# Minibinder variants against RecU

The target is the Holliday junction resolvase RecU from Clostridia.

Target sequence: MLSVYANRGCALEDLVEAVFEANPNSKVFRQNNRWVPLRSGKGGAFPSRGAPVDFVGCIEGVPVAIECKETSSPRLPLTESRFPEKEKVALVEFERAGGRSFIVAAFWRENALAVFKLETFLRALEHKKSVKYDDADAVISLDFALELPVRIAALTRKRRGRREKTKKRC

Starting binder sequence: DSIELIRKQLPELEKRLKRLESRGDDSEGHKPVKKILKRIIKRAEKKLEELEEEEEEEEEEEEEEQ

Modelled complex:
Amino acid sequence: MLSVYANRGCALEDLVEAVFEANPNSKVFRQNNRWVPLRSGKGGAFPSRGAPVDFVGCIEGVPVAIECKETSSPRLPLTESRFPEKEKVALVEFERAGGRSFIVAAFWRENALAVFKLETFLRALEHKKSVKYDDADAVISLDFALELPVRIAALTRKRRGRREKTKKRC
Amino acid sequence: DSIELIRKQLPELEKRLKRLESRGDDSEGHKPVKKILKRIIKRAEKKLEELEEEEEEEEEEEEEEQ
């Protein structure tokens, strides 16, 4: 029997797509069909075949990859079934190619979207069995989900290490 | 600024909501996203009204400077 909350997984991806589509300074492609074209350029969209990433695109001139997770519990479990190795490898490789990778987690009971930078999330995987929404780098009320693209763009400017010139818009 | 961004965002969310509503197969699978989108639209409309009121107040203050 499916849980009462089993259908909400599509809801988060639908929501993320809607709010990015509404922002004129962002463009993302939903990867359910796996037909993001391979590009010769570097720093563009992540070409994915067999590596599940929910969205790839660009926000305020920054290449981004976004993985969506959700929970109806106060904590998001950090199990292998929820975060398979292939997924983690894809997100890491996207960053090594010059992009930025994020996990966007919906905590439905708290009415919250939690945004984790990849480095924050990988550290949690090493040290914890679960996360709460306030473990994230940014927390957004679902009522203000329109802020999601701008909040992610702001996090690209706070990346650890010395990357230059994400201040200008596209 | 914020007014112009919200003015661009609202029509796109409303279009998305209308597409979801017009499918007619309002099974339990789409109900959560429709509800969430309606709340987001409502809050954005409220924010837009607040910002437009602030802009009107600023214009009145500028007219009084002679």

All structures and outcomes here are computed rather than measured, with effects on binding inferred by scoring the interfaces of predicted complexes.

## 1. L5->I/R43->K

L5->I/R43->K is predicted to impair binding severely relative to the starting design, which remains the reference. In that design, binder L5 in helix 1 rests on target P24, and binder R43 in helix 2 packs against target D143 and forms a salt bridge with it. The variant has no reliable docked structure. Both mutations preserve chemical class, so side-chain shape may matter at one or both sites.

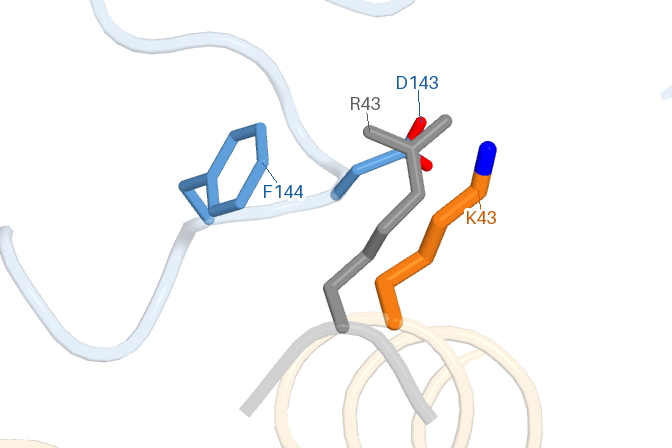
R43->K beside target D143 and F144, with the old side chain gray, the new one orange and target residues blue. Only one of the repeated predictions is pictured each time, with dashes for its possible hydrogen bonds; some don't hold up in repeat predictions, and the text doesn't count them.

## 2. Q9->P/H30->W

By the score, Q9->P/H30->W is far inferior. In the reference, binder Q9 lies against target A22 and L146, while binder H30 grazes target D14. The variant cannot be placed with confidence. Proline may distort helix 1, and tryptophan may be too bulky for its site in helix 2, but the two effects are not separated.

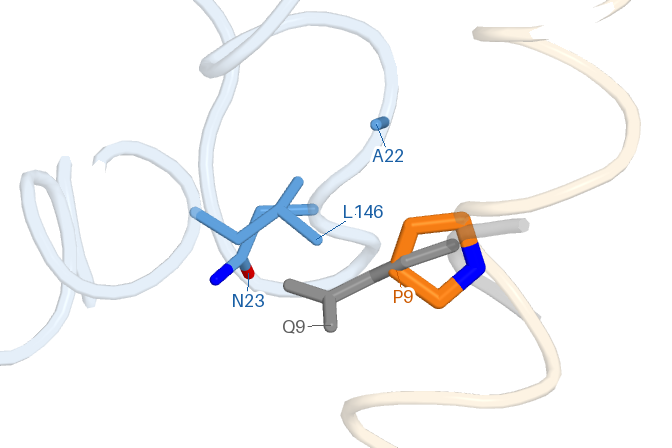
Q9->P with target A22, N23 and L146.

## 3. E12->F/R43->E

E12->F/R43->E is expected to hurt binding and is not kept. Binder F12 sits on target A22, as the glutamate does in the reference. At binder position 43, the salt bridge to target D143 gives way to two neighbouring negative charges. Repulsion is a plausible contributor, although the phenylalanine may also play a part.

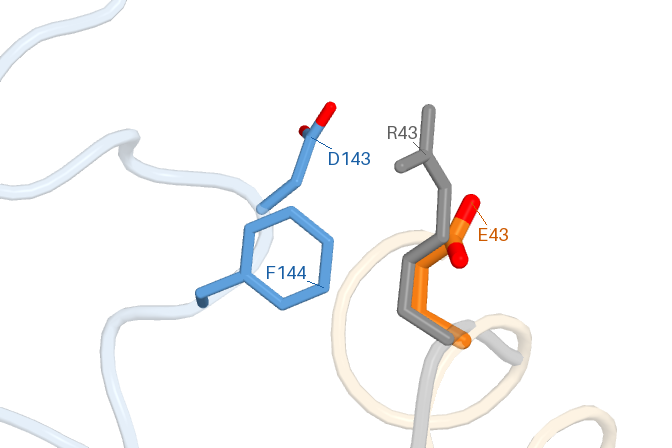
R43->E near target D143 and F144.

## 4. I36->T/R43->Q

The pair I36->T/R43->Q is predicted to impair binding greatly. Binder I36 in helix 2 normally nestles against target L15 and W108, a nonpolar surface that probably suits the smaller, polar threonine less well. Glutamine at binder position 43 also lacks the charge to pair with target D143. No dependable pose emerges to show which loss matters more.

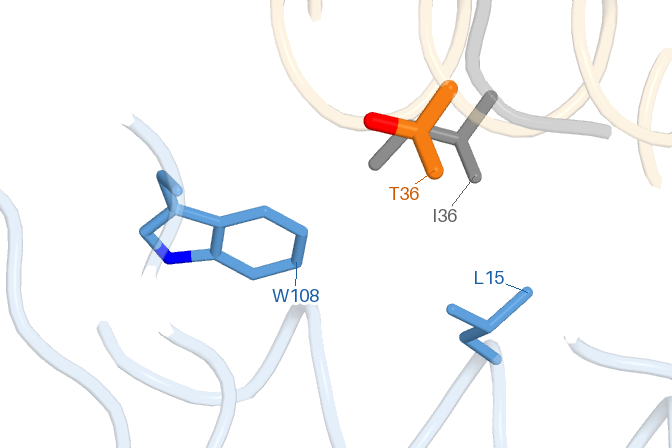
I36->T with target L15 and W108.

## 5. E12->M/R16->H

E12->M/R16->H is predicted to improve binding and becomes the reference. In helix 1, binder M12 keeps the contact with target A22 and adds target E21. Binder H16 still lies against target E17 and A18, and now packs with and hydrogen-bonds to target E21. It gives up arginine's salt bridge to target E17, but also removes a positive charge from beside target R30.

The binder shifts, bringing its L20, R23 and H30 to target D14 through packing, a salt bridge and a hydrogen bond, respectively. In exchange, binder L13 leaves target A18, binder I40 leaves target A145, and binder R39 loses its hydrogen bond to target N111. A better fit around target E21 and D14 may explain the gain, which belongs to the mutations as a pair.

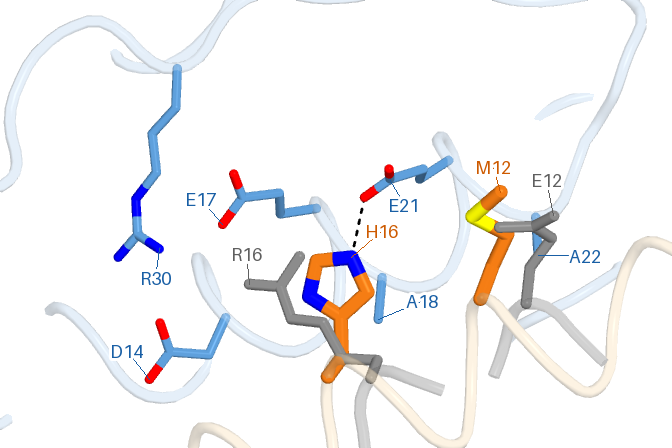
E12->M/R16->H among target D14, E17, A18, E21, A22 and R30.

## 6. R23->Y/R43->Y

Against the new reference, R23->Y/R43->Y is far inferior by the score. Before mutation, binder R23 forms a salt bridge with target D14, and binder R43 now leans on target F144. The variant's placement is uncertain. Replacing two flexible cations with neutral rings plausibly suits this acidic face of the target poorly.

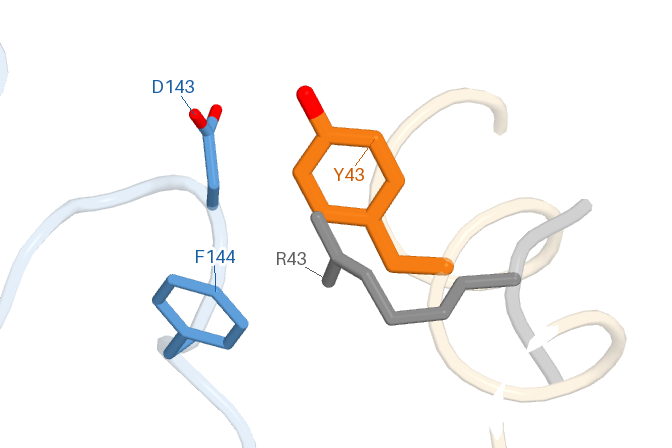
R43->Y next to target D143 and F144.

## 7. Q9->D/M12->K

Q9->D/M12->K is expected to hurt binding badly. Binder Q9 and M12 both cover target A22 in the reference, with M12 also reaching target E21. Partly burying charged groups against an alanine could be costly, even with a glutamate nearby for the lysine, but there is no trustworthy pose to confirm this.

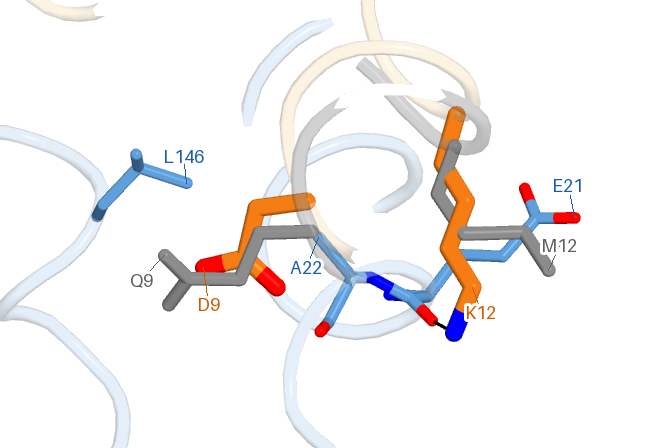
Q9->D/M12->K with target E21, A22 and L146.

## 8. L20->H/R23->K

The score marks L20->H/R23->K as inferior. Binder H20 trades leucine's packing against target D14 for a hydrogen bond. Binder K23 keeps the salt bridge to that aspartate but sits near the positive target R30. Binder H30 also loses its hydrogen bond to target D14, and binder M12 slips off target A22. The new bond apparently does not repay these costs.

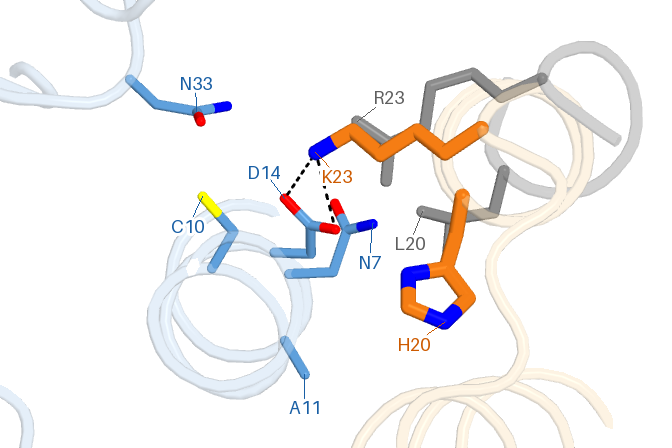
L20->H/R23->K near target N7, C10, A11 and D14.

## 9. R23->E/I40->K

R23->E/I40->K is predicted to impair binding sharply. Binder R23, a salt-bridge partner of target D14, becomes an acid that could repel it. Binder I40, which fits against target D143 and L146, becomes a cation that may sit poorly on the leucine. Either could be responsible, and the modelling settles on no convincing complex.

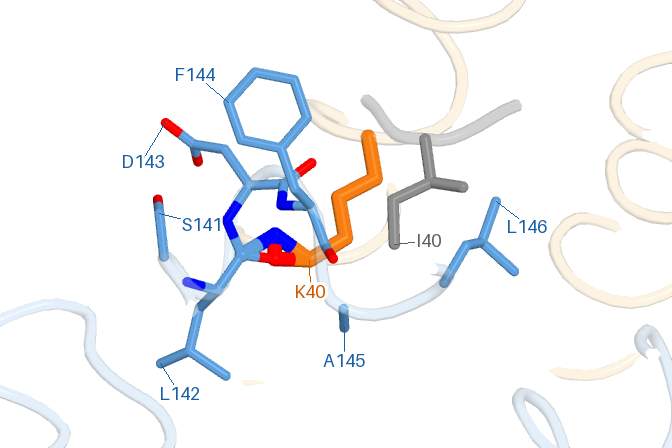
I40->K alongside target residues S141 through L146.

## 10. R39->K/I40->V

R39->K/I40->V comes out far inferior by the score. In the reference, binder R39 packs and forms a salt bridge with target D143, and binder I40 touches target D143 and L146. The variant does not dock reliably. Both replacements are shorter, which suggests that this part of helix 2 needs reach as well as suitable charge and hydrophobicity.

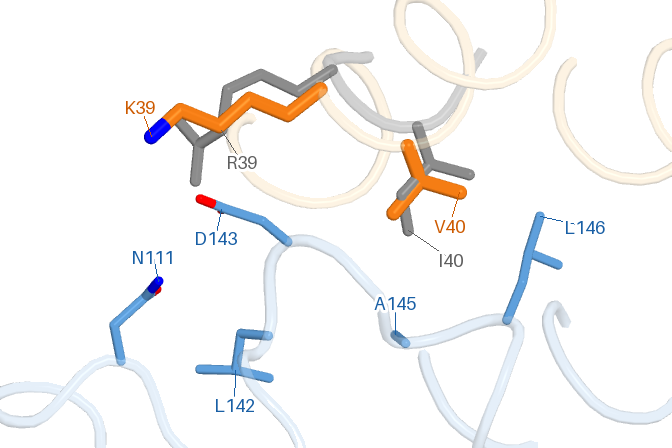
R39->K/I40->V with target N111, L142, D143, A145 and L146.

## 11. S27->D/R43->E

S27->D/R43->E is expected to hurt binding greatly. Binder loop position 27 makes no persistent target contact with either side chain, and binder E43 retains the packing against target F144. Elsewhere, binder L20 and H30 lose their interactions with target D14, and binder H16 leaves target E17, while binder L13 and I40 regain target A18 and A145. Extra negative charge facing an acidic surface may be to blame, but contacts at the mutated sites do not explain the drop.

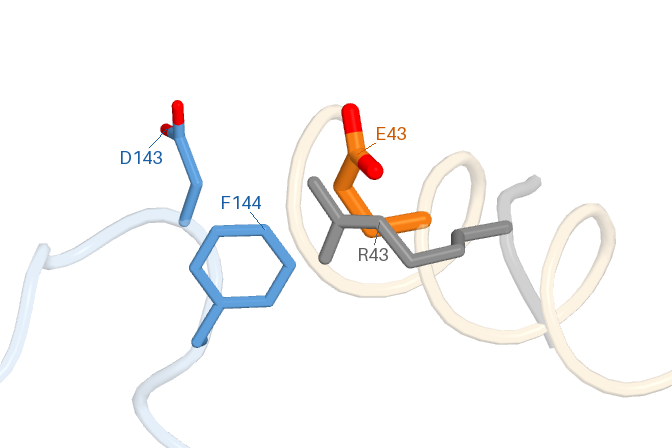
R43->E beside target D143 and F144.

## 12. Q9->M/R23->N

With Q9->M/R23->N, the design is far inferior by the score. In the reference, binder Q9 contacts target A22 and binder R23 pairs with target D14. Methionine seems compatible with an alanine surface, so suspicion falls on the short, neutral asparagine, which cannot form the salt bridge. The variant offers no credible pose to check this.

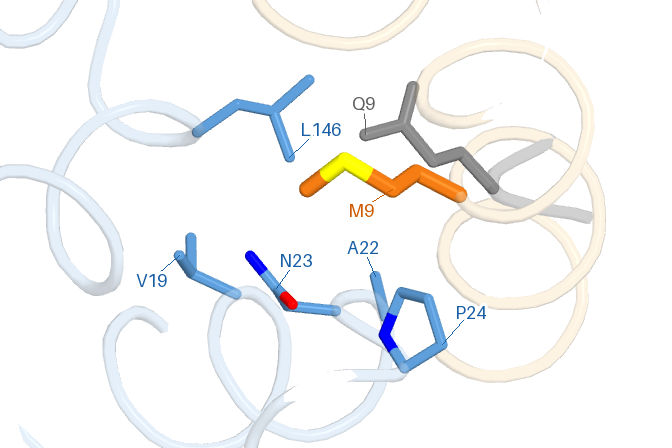
Q9->M among target V19, A22, N23, P24 and L146.

## 13. L5->V/V33->F

L5->V/V33->F is predicted to impair binding severely. Binder L5 meets target P24 in the reference, and binder V33 tucks against target A11, L15 and W108. Phenylalanine may overfill this hydrophobic site, and valine may fall short of the proline. The new contacts are unknown because the docking is unreliable.

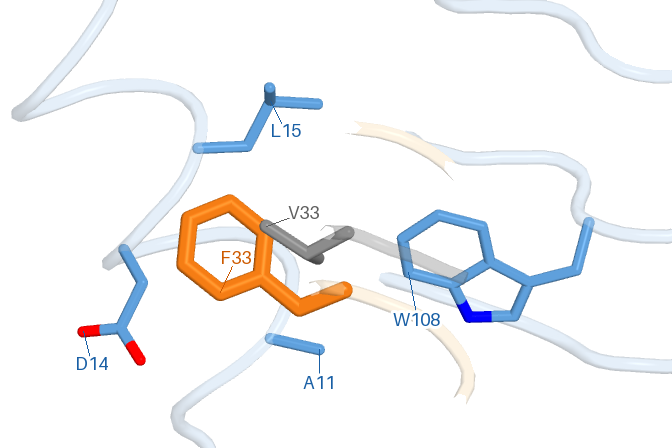
V33->F with target A11, D14, L15 and W108.

## 14. G29->W/I40->R

The combination G29->W/I40->R is expected to hurt binding heavily. Binder G29 in helix 2 only brushes target A11, and tryptophan adds considerable bulk there. Arginine at binder position 40 puts a charge where isoleucine meets target L146. No firm pose results, as with lysine and valine at that position, hinting at a preference for isoleucine, though each case includes a second mutation.

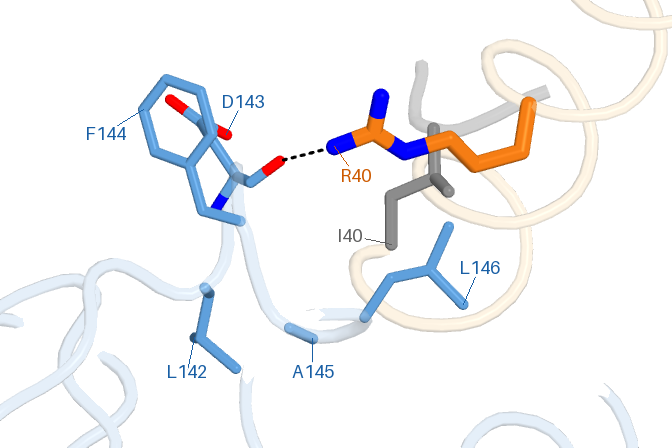
I40->R alongside target residues L142 through L146.

## 15. R19->H/R39->A

By the score, R19->H/R39->A is far inferior. Binder R19 in helix 1 forms a salt bridge with target E17, albeit near target R30, whereas H19 merely skims target D14. Alanine at binder position 39 loses the salt bridge to target D143 and makes no lasting contact. The binder shifts, its M12 leaving target A22 and its L13 leaving target L146. The two bridges may help hold the helices in position.

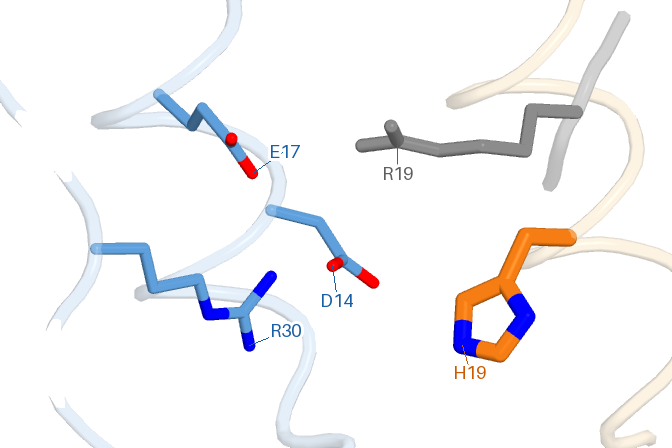
R19->H near target D14, E17 and R30.

## 16. G29->H/P32->Q

G29->H/P32->Q is predicted to improve binding greatly and is carried forward as the reference. Where glycine hardly reaches target A11, binder H29 packs against target W108 and hydrogen-bonds to target S72 and W108. Binder Q32 keeps proline's contact with that tryptophan, while binder I36 loses target L15.

Histidine offers a compact ring with polar nitrogens, which seems to suit this partly aromatic, partly polar site. Removing proline may also steady helix 2. Neither mutation is tested alone, so they share the credit.

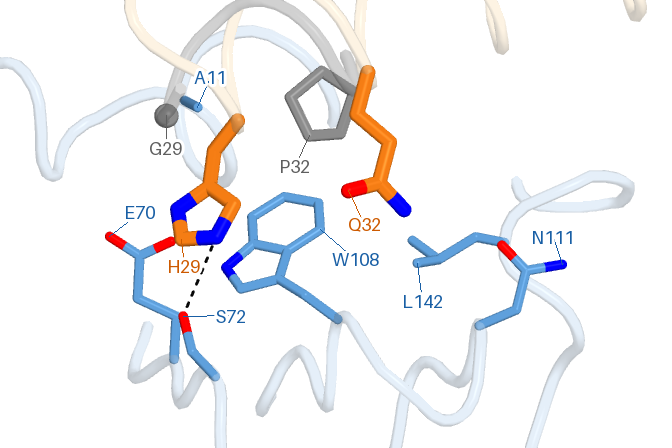
G29->H/P32->Q with target A11, E70, S72, W108, N111 and L142.

## 17. L5->I/M12->T

L5->I/M12->T leaves predicted binding essentially unchanged, and the reference stands. Binder I5 no longer holds target P24, while binder T12 preserves methionine's contacts with target E21 and A22. Binder R19 loses both its salt bridge to target E17 and its unfavorable proximity to target R30, changes that may offset each other. The tolerance of I5 points toward R43->K as the problem in variant 1, although the background differs.

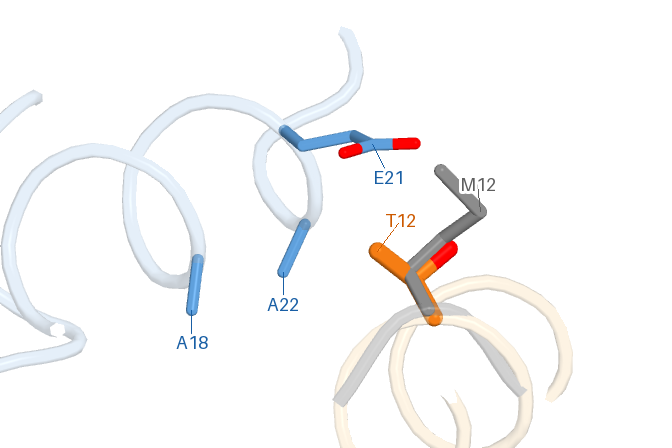
M12->T beside target A18, E21 and A22.

## 18. L13->D/R39->K

L13->D/R39->K is expected to hurt binding severely. Binder L13 in helix 1 sits on target A22 and L146, a nonpolar patch where aspartate would probably be costly to bury. Binder R39 pairs with target D143, and lysine may reproduce that geometry poorly. The variant has no well-defined pose, so the two causes remain unresolved.

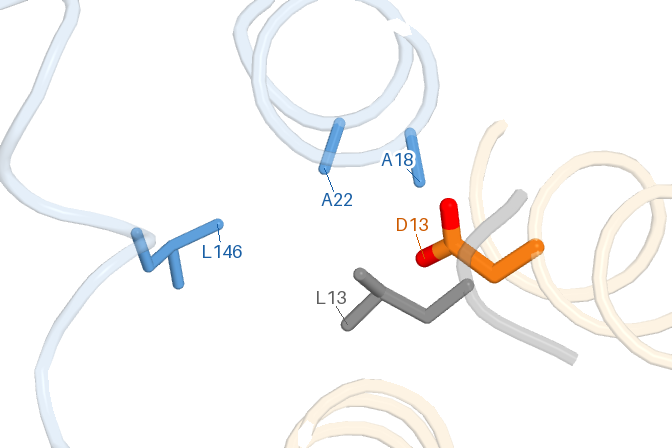
L13->D with target A18, A22 and L146.

## The best design and what the predictions favor

Variant 16 is the best overall, carrying E12->M/R16->H/G29->H/P32->Q, and by the score it is far superior to the start.

Final binder sequence: DSIELIRKQLPMLEKHLKRLESRGDDSEHHKQVKKILKRIIKRAEKKLEELEEEEEEEEEEEEEEQ

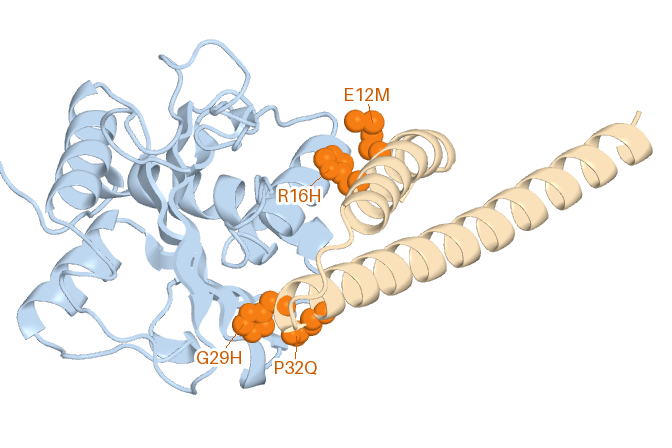
The final complex, with the target pale blue, the binder pale orange and side chains that differ from the start as orange spheres.

On binder helix 1, the predictions favor uncharged packing around target A22, supplied by Q9, L13 and M12, with threonine apparently tolerated at position 12. Binder H16 hydrogen-bonds to target E21, and binder K15, R19 and R23 meet the acidic row of target E21, E17 and D14. Binder L20 and H30 complete the group around target D14. The contact with target P24 appears dispensable.

On binder helix 2, they favor a hydrogen-bonding ring, H29, toward target S72 and W108, together with Q32. Aliphatic side chains cover the nonpolar surface: binder V33 and L37 at target L15, binder I36 at target L142, and binder I40 at target L146. Binder R39 and R43 provide long, positive side chains for the target loop at D143 and F144.

The predictions disfavor variants with charges at binder positions 9, 13 or 40, proline at 9, threonine at 36, a large ring at 33, or any tested replacement for the arginines at 23, 39 and 43, even lysine. Because every variant pairs two mutations, these single-position preferences are inferences. Overall, the predictions favor keeping the aliphatic core and its flanking arginines while adding contacts at target E21, S72 and W108.